Designing a nanobody against a phage associated protein

The target is a phage associated protein from Gammaproteobacteria: MANLTIEYGSLFRKEFANFPVKDQDAIVEFVEHIQNFGFTNLEGRNKSSDNVHKNDPHFAQKVKYARENHLWHYHIGILAFDLSKPFGDRTSEYVLHYQRVSDRVKIVDYSAHPPFNLPTASYLR

The starting nanobody, numbered sequentially along its chain: EVQLVESGGGLVQPGGSLRLSCAASGFAFEFYGMSWVRQAPGKGLEWVSYISNFEGNTNYADSVKGRFTISRDNSKNTLYLQMNSLRAEDTASYYCARISILSGTFDVWGQGTLVTVSS

Predicted structure:
């Protein structure tokens, strides 16, 4: 047991029911994984969202925002994992955004990646 | 592992009330829609009520509308059924059941708790 406290943003809670069932299942698999194993042995790429590409036109702004809000994103394998990459670093078209502070995790948004967009402030509530 | 455990059943007079609880463990309870299903002695299964994940939108069988209230406390991983104005025909074993995300069918069941309504 990883002893994480997991919370959900209010907009994420409302929007979850509208995601396709395969996407819903993949999100639940991630949450159940971290509940049982923490962040070890995840198949997808899992990165702090302050790891912004240096050519991004909004680099400094995104880095500041991601750091201040403790943002991370996980590639959940939707539509599929890119199997050309190794286990633990596989990308996918959709990512789950979450905040991570100590043993607390807050799932806040779900979006396509690319483009690299961070959850707006309203999703962090 | 994945478990659902019902409690709160017992013997009650007609017109009485009971509150059933269903303790969930081993899965991310808040993501799953949940139902109560009952089985009267010698009868088949009868769906009673549904509550959605997160938002808690509810639905009821006509036989229990206005008398029964389904609710959930996601922070305690617990599903509830408040049963008021109980009738003899409510006598049954009551089961809580988890709704599969992919199939929409019931994939995990509790062992049931017996409710007997008699004078």
């Amino acid at each position: 047991m990883a002893n994480l406290t997991i919370e959900y943003g209010s907009l994420f809670r409302k929007e979850f029911a509208n995601f396709p069932v395969k996407d819903q299942d993949a999100i639940v698999e991630f949450v159940e994984h971290i509940q049982n194993f923490g962040f070890t042995n995840l198949e997808g790429r899992n990165k702090s969202s302050d790891n912004v590409h240096k050519n991004d036109p909004h680099f400094a702004q995104k880095v500041k925002y991601a750091r201040e809000n403790h943002l991370w994103h996980y590639h959940i394998g939707i539509l599929a994992f890119d199997l050309s990459k190794p286990f633990g670093d596989r990308t996918s078209e959709y990512v789950l955004h979450y905040q991570r502070v100590s043993d607390r995790v807050k799932i806040v948004d779900y979006s396509a990646h690319p483009p690299f967009n961070l959850p707006t402030a309203s999703y962090l509530r | 592992e994945v478990q659902l455990v019902e409690s709160g059943g017992g013997l009650v007079q007609p017109g009485g009330s009971l509150r059933l609880s269903c303790a969930a463990s081993g899965f991310a309870f808040e993501f799953y829609g949940m139902s109560w299903v009952r089985q009267a002695p010698g009868k088949g299964l009868e769906w009673v009520s549904y509550i959605s994940n997160f938002e808690g939108n509810t639905n009821y069988a006509d036989s229990v509308k206005g008398r029964f209230t389904i609710s959930r406390d996601n922070s305690k991983n617990t599903l509830y059924l408040q049963m008021n104005s109980l009738r003899a025909e409510d006598t049954a074993s009551y089961y809580c059941a988890r709704i599969s995300i992919l199939s929409g069918t019931f994939d995990v069941w509790g062992q049931g708790t017996l409710v007997t309504v008699s004078s």

Every structure and outcome here is computed, so effects on binding are informed guesses, not measurements.

Does F54Y, in the binder's CDR2, help or harm predicted binding? It harms it badly. F54 rests against target Y8, R13 and F16, but with tyrosine no reliable complex emerges. The added hydroxyl may lack room or a partner there, and the starting design remains the current lead.

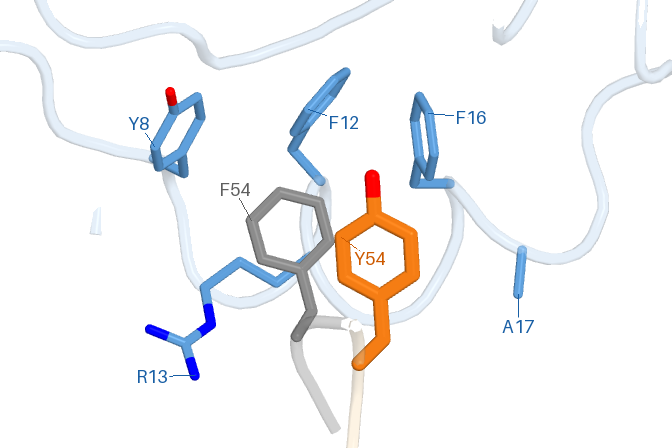
F54Y near target Y8, R13 and F16, with the old side chain gray, the new one orange and target residues blue. Throughout, dashed lines are the polar contacts of just the one model drawn; the text counts only contacts that most of the models share.

Is binding predicted to be tighter or looser after F31H, in CDR1? Much looser. Binder F31 sits in a hydrophobic patch formed by target Y8, F16, I27, V28 and V31. Histidine leaves the placement uncertain, probably because its polar ring suits these greasy neighbors poorly.

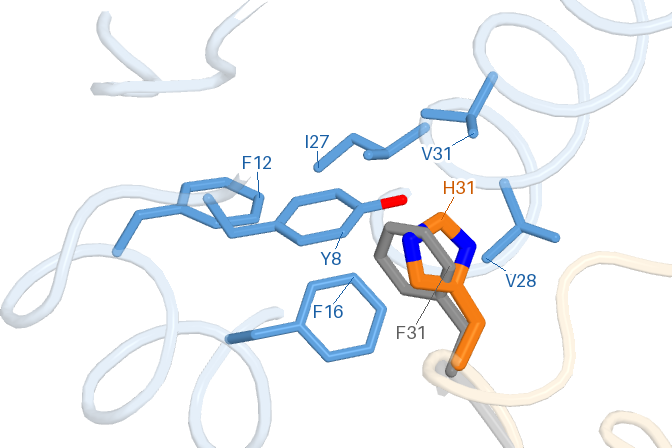
F31H among target Y8, F16, I27, V28 and V31.

Is F31I a predicted upgrade? No, a severe downgrade. Isoleucine is hydrophobic, yet no dependable arrangement replaces the ring's fit in that patch. Shape seems to matter too, and isoleucine branches right beside the backbone.

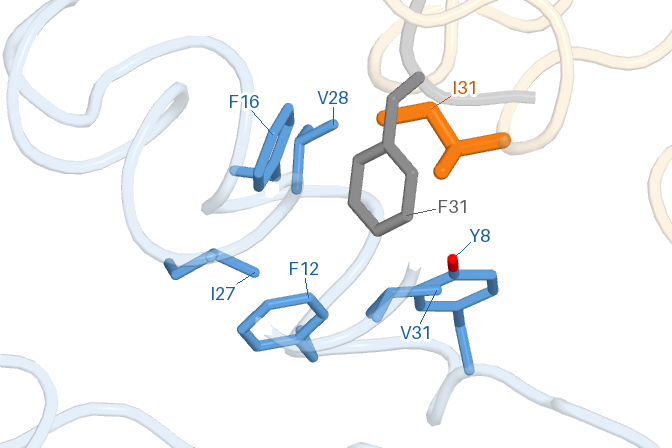
F31I beside target Y8, F16, V28 and V31.

Would F54M be a step backward? Yes, modelled binding worsens sharply, and the binder has no convincing position. Flexible methionine presumably cannot replace the flat face that phenylalanine offers target Y8, R13 and F16.

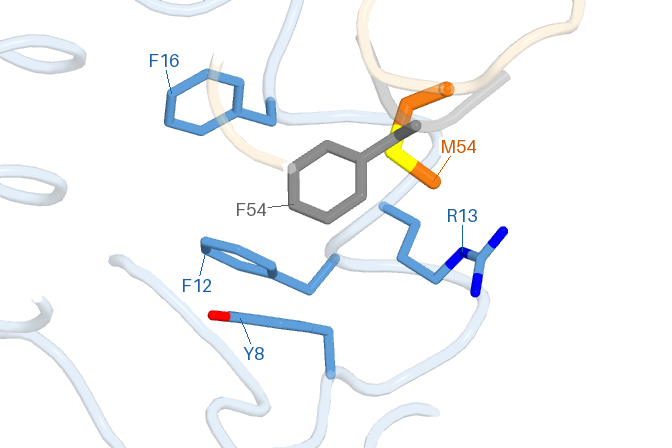
F54M near target Y8, R13 and F16.

Does N53F, in CDR2, help or harm? It is predicted to help. Asparagine only grazes target F16, whereas phenylalanine lies against both F16 and A17. Covering more nonpolar surface apparently outweighs losing the hydrogen bond from binder Y32 to target E32. N53F joins the current lead.

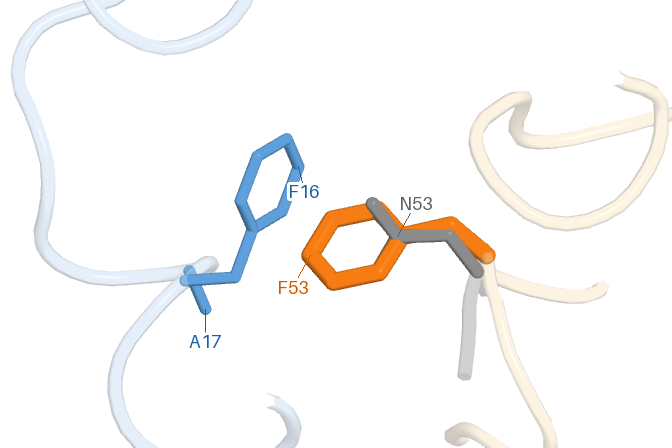
N53F beside target F16 and A17.

Should we expect tighter or looser binding after I101T, in CDR3? Far looser. Binder I101 leans on target D25 and V28, and threonine yields no trustworthy complex. Being smaller and more polar, it may cover the valine poorly.

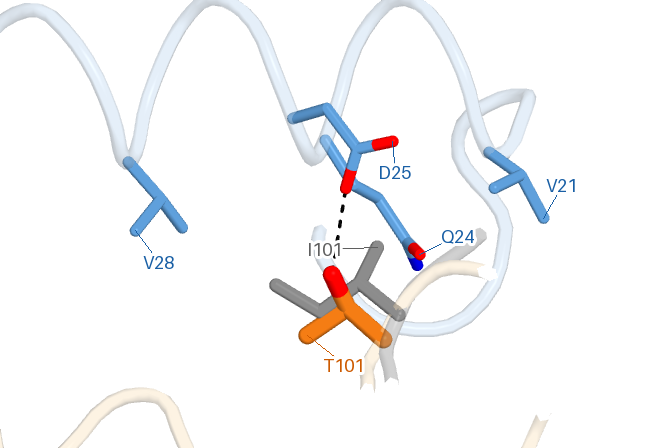
I101T near target Q24, D25 and V28.

Is L102Y, also in CDR3, an upgrade? No, a large predicted downgrade. Binder L102 lies along target K22 and D25, while the tyrosine variant cannot be placed with confidence. A rigid ring may be too bulky here.

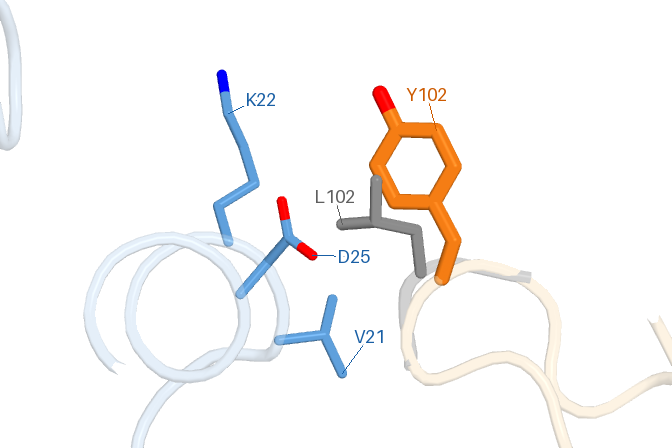
L102Y near target V21, K22 and D25.

Would F27Y/E55R set the binder back? Yes, predicted binding falls steeply, with no clear docking position. F27, in CDR1, only brushes target E32, but E55, in CDR2, forms a salt bridge with target R13. Arginine would turn that attraction into repulsion, a plausible cause, although this step cannot separate the swaps.

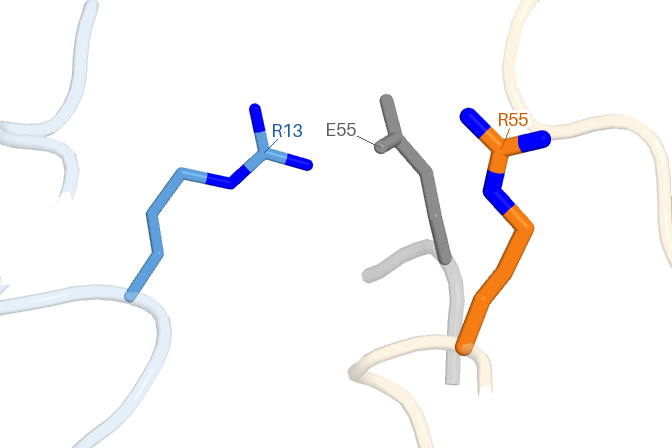
E55R beside target R13.

Does Y32F/I101L, spanning CDR1 and CDR3, help or harm? It greatly harms modelled binding and leaves the complex uncertain. Both original residues touch target V28, and I101 also meets D25. Removing the hydroxyl, moving the branch point or both could be responsible.

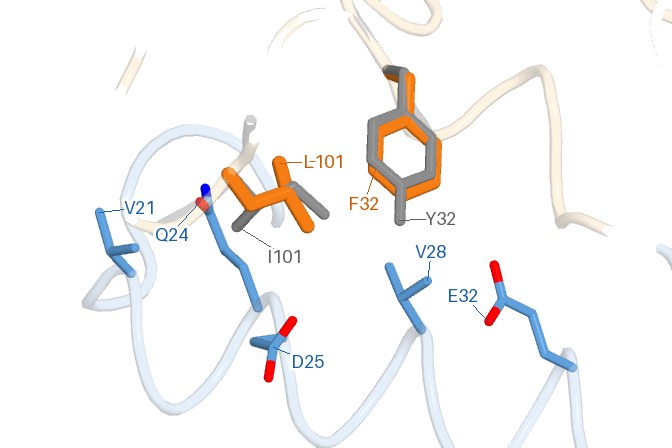
Y32F/I101L near target D25, V28 and E32.

Is the computed binding tighter or looser with F31T/L102F? Much looser, with no credible placement. Threonine brings a small polar group to the target patch around Y8, F16, V28 and V31, while phenylalanine adds bulk by K22 and D25. Each resembles an earlier unfavorable swap, so neither can take the blame alone.

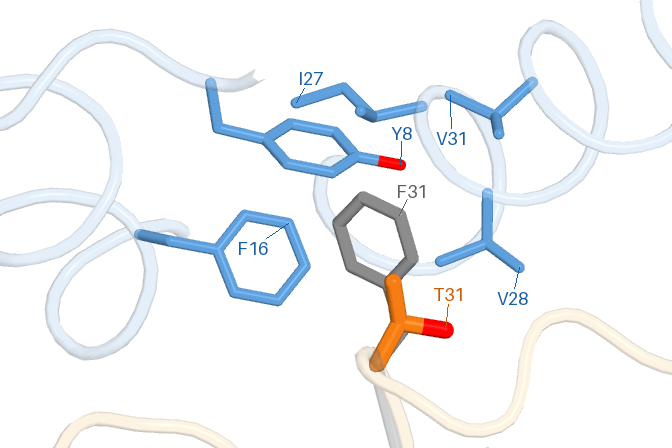
F31T among target Y8, F16, V28 and V31.

Is F54W an upgrade? No, the prediction is a major downgrade. The binder shifts, tryptophan finds no lasting contact in place of those with target Y8, R13 and F16, and binder E30 stops resting on Y8. Together with tyrosine and methionine, this suggests a site closely matched to phenylalanine.

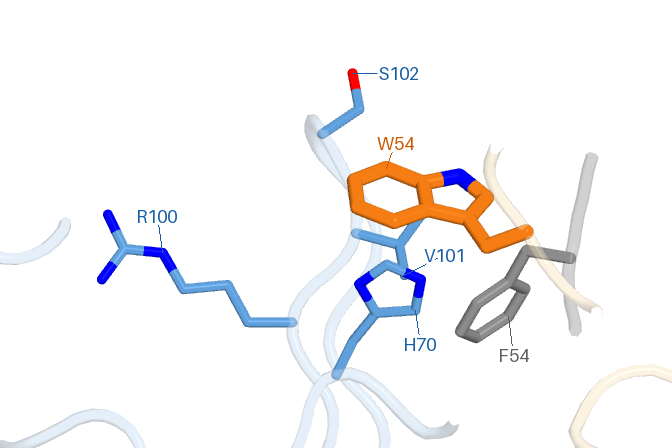
F54W with target H70, R100, V101 and S102.

Would F31Y be a step backward? Yes, expected binding worsens greatly, and no reliable arrangement appears. The ring survives, but its new hydroxyl probably crowds target Y8, F16, V28 and V31 or is buried without a partner.

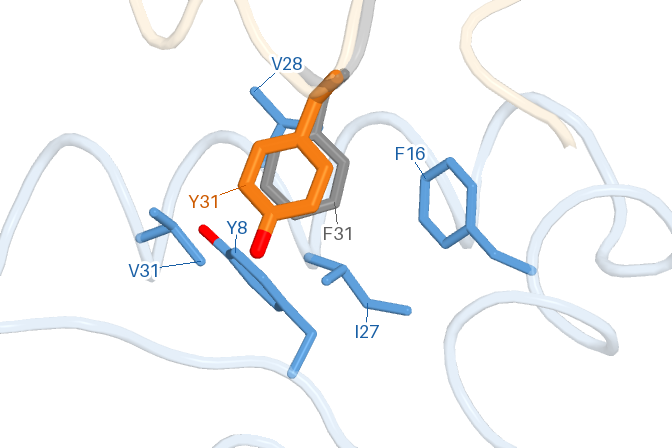
F31Y among target Y8, F16, V28 and V31.

Does G26M/F27L, in CDR1, help or harm predicted binding? It helps. Where F27 hardly reaches target E32, leucine settles against E32, Q35 and N36. The backbone hydrogen bond from binder A28 moves from target E32 to Q35, and binder Y32 regains its bond to E32. Position 26 makes no persistent contact before or after, so leucine is the likelier contributor, but methionine could influence the loop's shape. Both swaps enter the current lead.

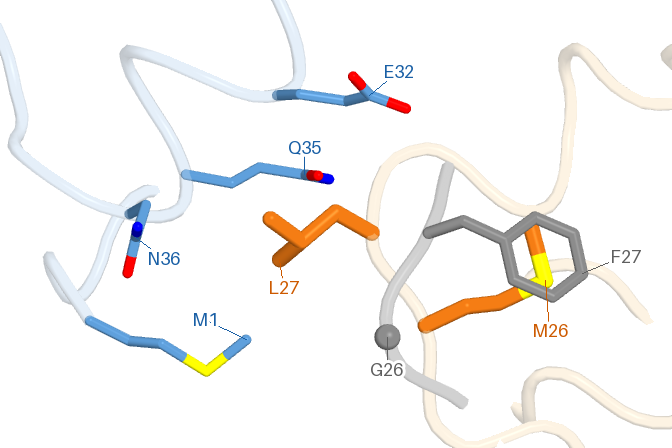
G26M/F27L near target M1, E32, Q35 and N36.

Is binding predicted to tighten or loosen after L102Q? It loosens. In the current lead, L102 touches target V21 and D25. Glutamine keeps these contacts and adds a hydrogen bond to D25, but binder I101 loses its hold on D25. An exposed hydrogen bond competes with water and may not repay the loss of nonpolar packing.

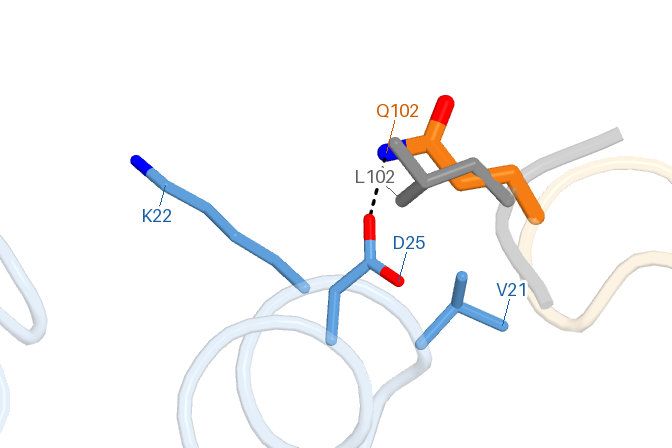
L102Q near target V21, K22 and D25.

Is Y32E an upgrade? No, a steep downgrade in the prediction, with the binder's position unresolved. Its tyrosine covers target V28 and hydrogen-bonds to target E32. Glutamate removes the ring and probably repels that acidic neighbor.

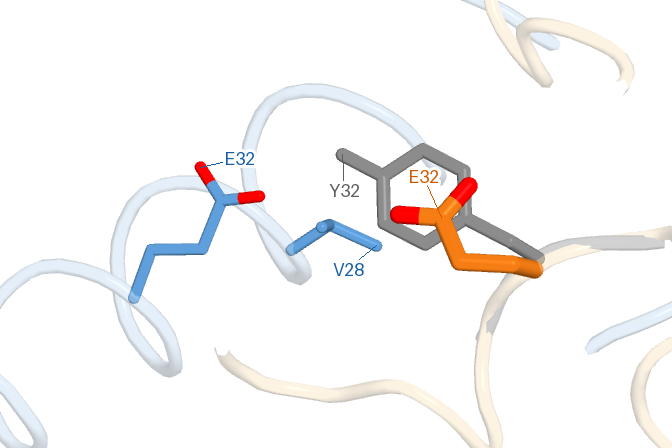
Binder Y32E beside target V28 and E32.

Would Y32S move the binder backward? Yes, modelled binding worsens, though less drastically. Serine makes no lasting target contact, binder A28 loses touch with target E32, and binder I101 with target Q24. A hydroxyl on so short a side chain seems unable to do tyrosine's job.

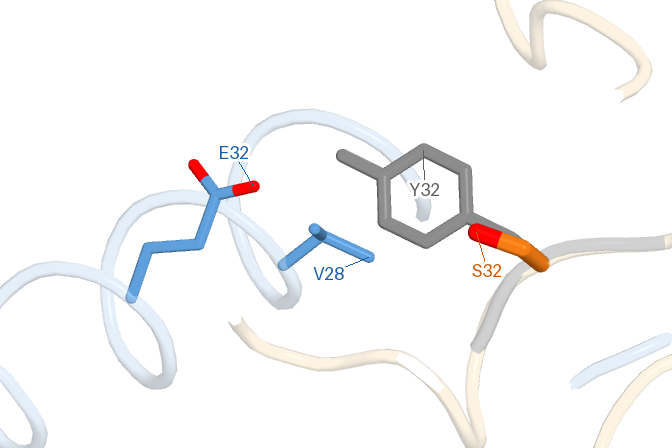
Y32S near target V28 and E32.

Does F31L help or harm? It is predicted to help. Leucine keeps target Y8, F16, V28 and V31 while giving up I27, and binder A28 slips off target E32. The contacts alone do not explain the gain. Leucine may fit more comfortably, being nonpolar, smaller than phenylalanine and branched farther out than isoleucine. F31L is added to the current lead.

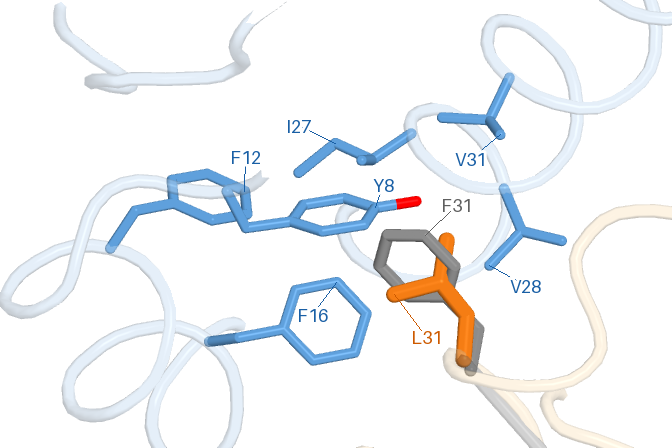
F31L among target Y8, F16, I27, V28 and V31.

Should we expect tighter or looser binding after A28M, in CDR1? Far looser. Alanine touches target V31, and its backbone hydrogen-bonds to Q35. Methionine touches V31 and E32 but loses that bond. Binder E30 gains a salt bridge to target R13 while losing its hydrogen bond to Y8, and binder L27 comes away from target E32 and N36. The longer side chain appears to push the loop out of place.

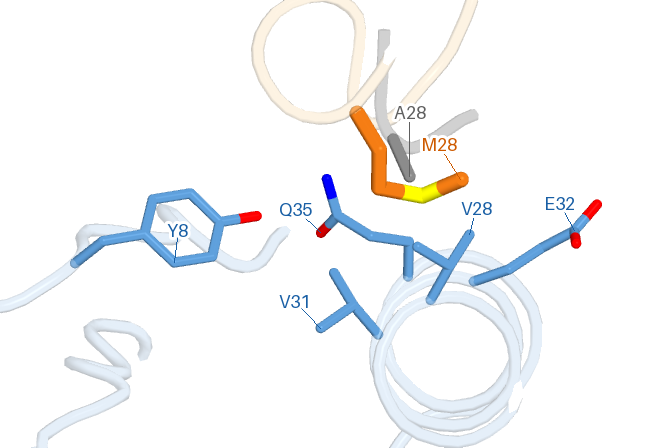
A28M near target V31, E32 and Q35.

The best design overall carries G26M/F27L/F31L/N53F, with a confidently modelled interface and much better predicted binding than the start: EVQLVESGGGLVQPGGSLRLSCAASMLAFELYGMSWVRQAPGKGLEWVSYISFFEGNTNYADSVKGRFTISRDNSKNTLYLQMNSLRAEDTASYYCARISILSGTFDVWGQGTLVTVSS

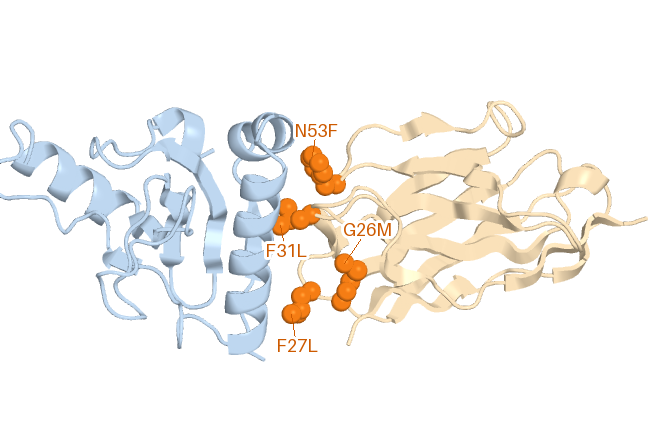
The final complex, with the target pale blue, the binder pale orange and the side chains that differ from the start as orange spheres.

What this target wants, according to the predictions, is closely fitted nonpolar side chains on its helical surface and nearby Y8. They favor leucine at binder position 31, against target Y8, F16, V28 and V31, and phenylalanines at 53 and 54, which flank target F16 and reach A17 and R13 respectively. Leucine at 27, tested only alongside M26, extends the interface to target Q35 and N36. In CDR3, isoleucine at 101 and leucine at 102 suit the stretch from target V21 to V28.

The favored design also keeps polar links: binder E30 to target Y8, binder Y32 to target E32, binder E55 to target R13, and the backbone of a small alanine at 28 to target Q35. The predictions argue against polar side chains or branching beside the backbone at 31, departures from phenylalanine at 54, extra bulk at 28, short or acidic residues at 32, threonine at 101, and tyrosine or glutamine at 102. A positive charge at 55 is also suspect, though it was never tested alone.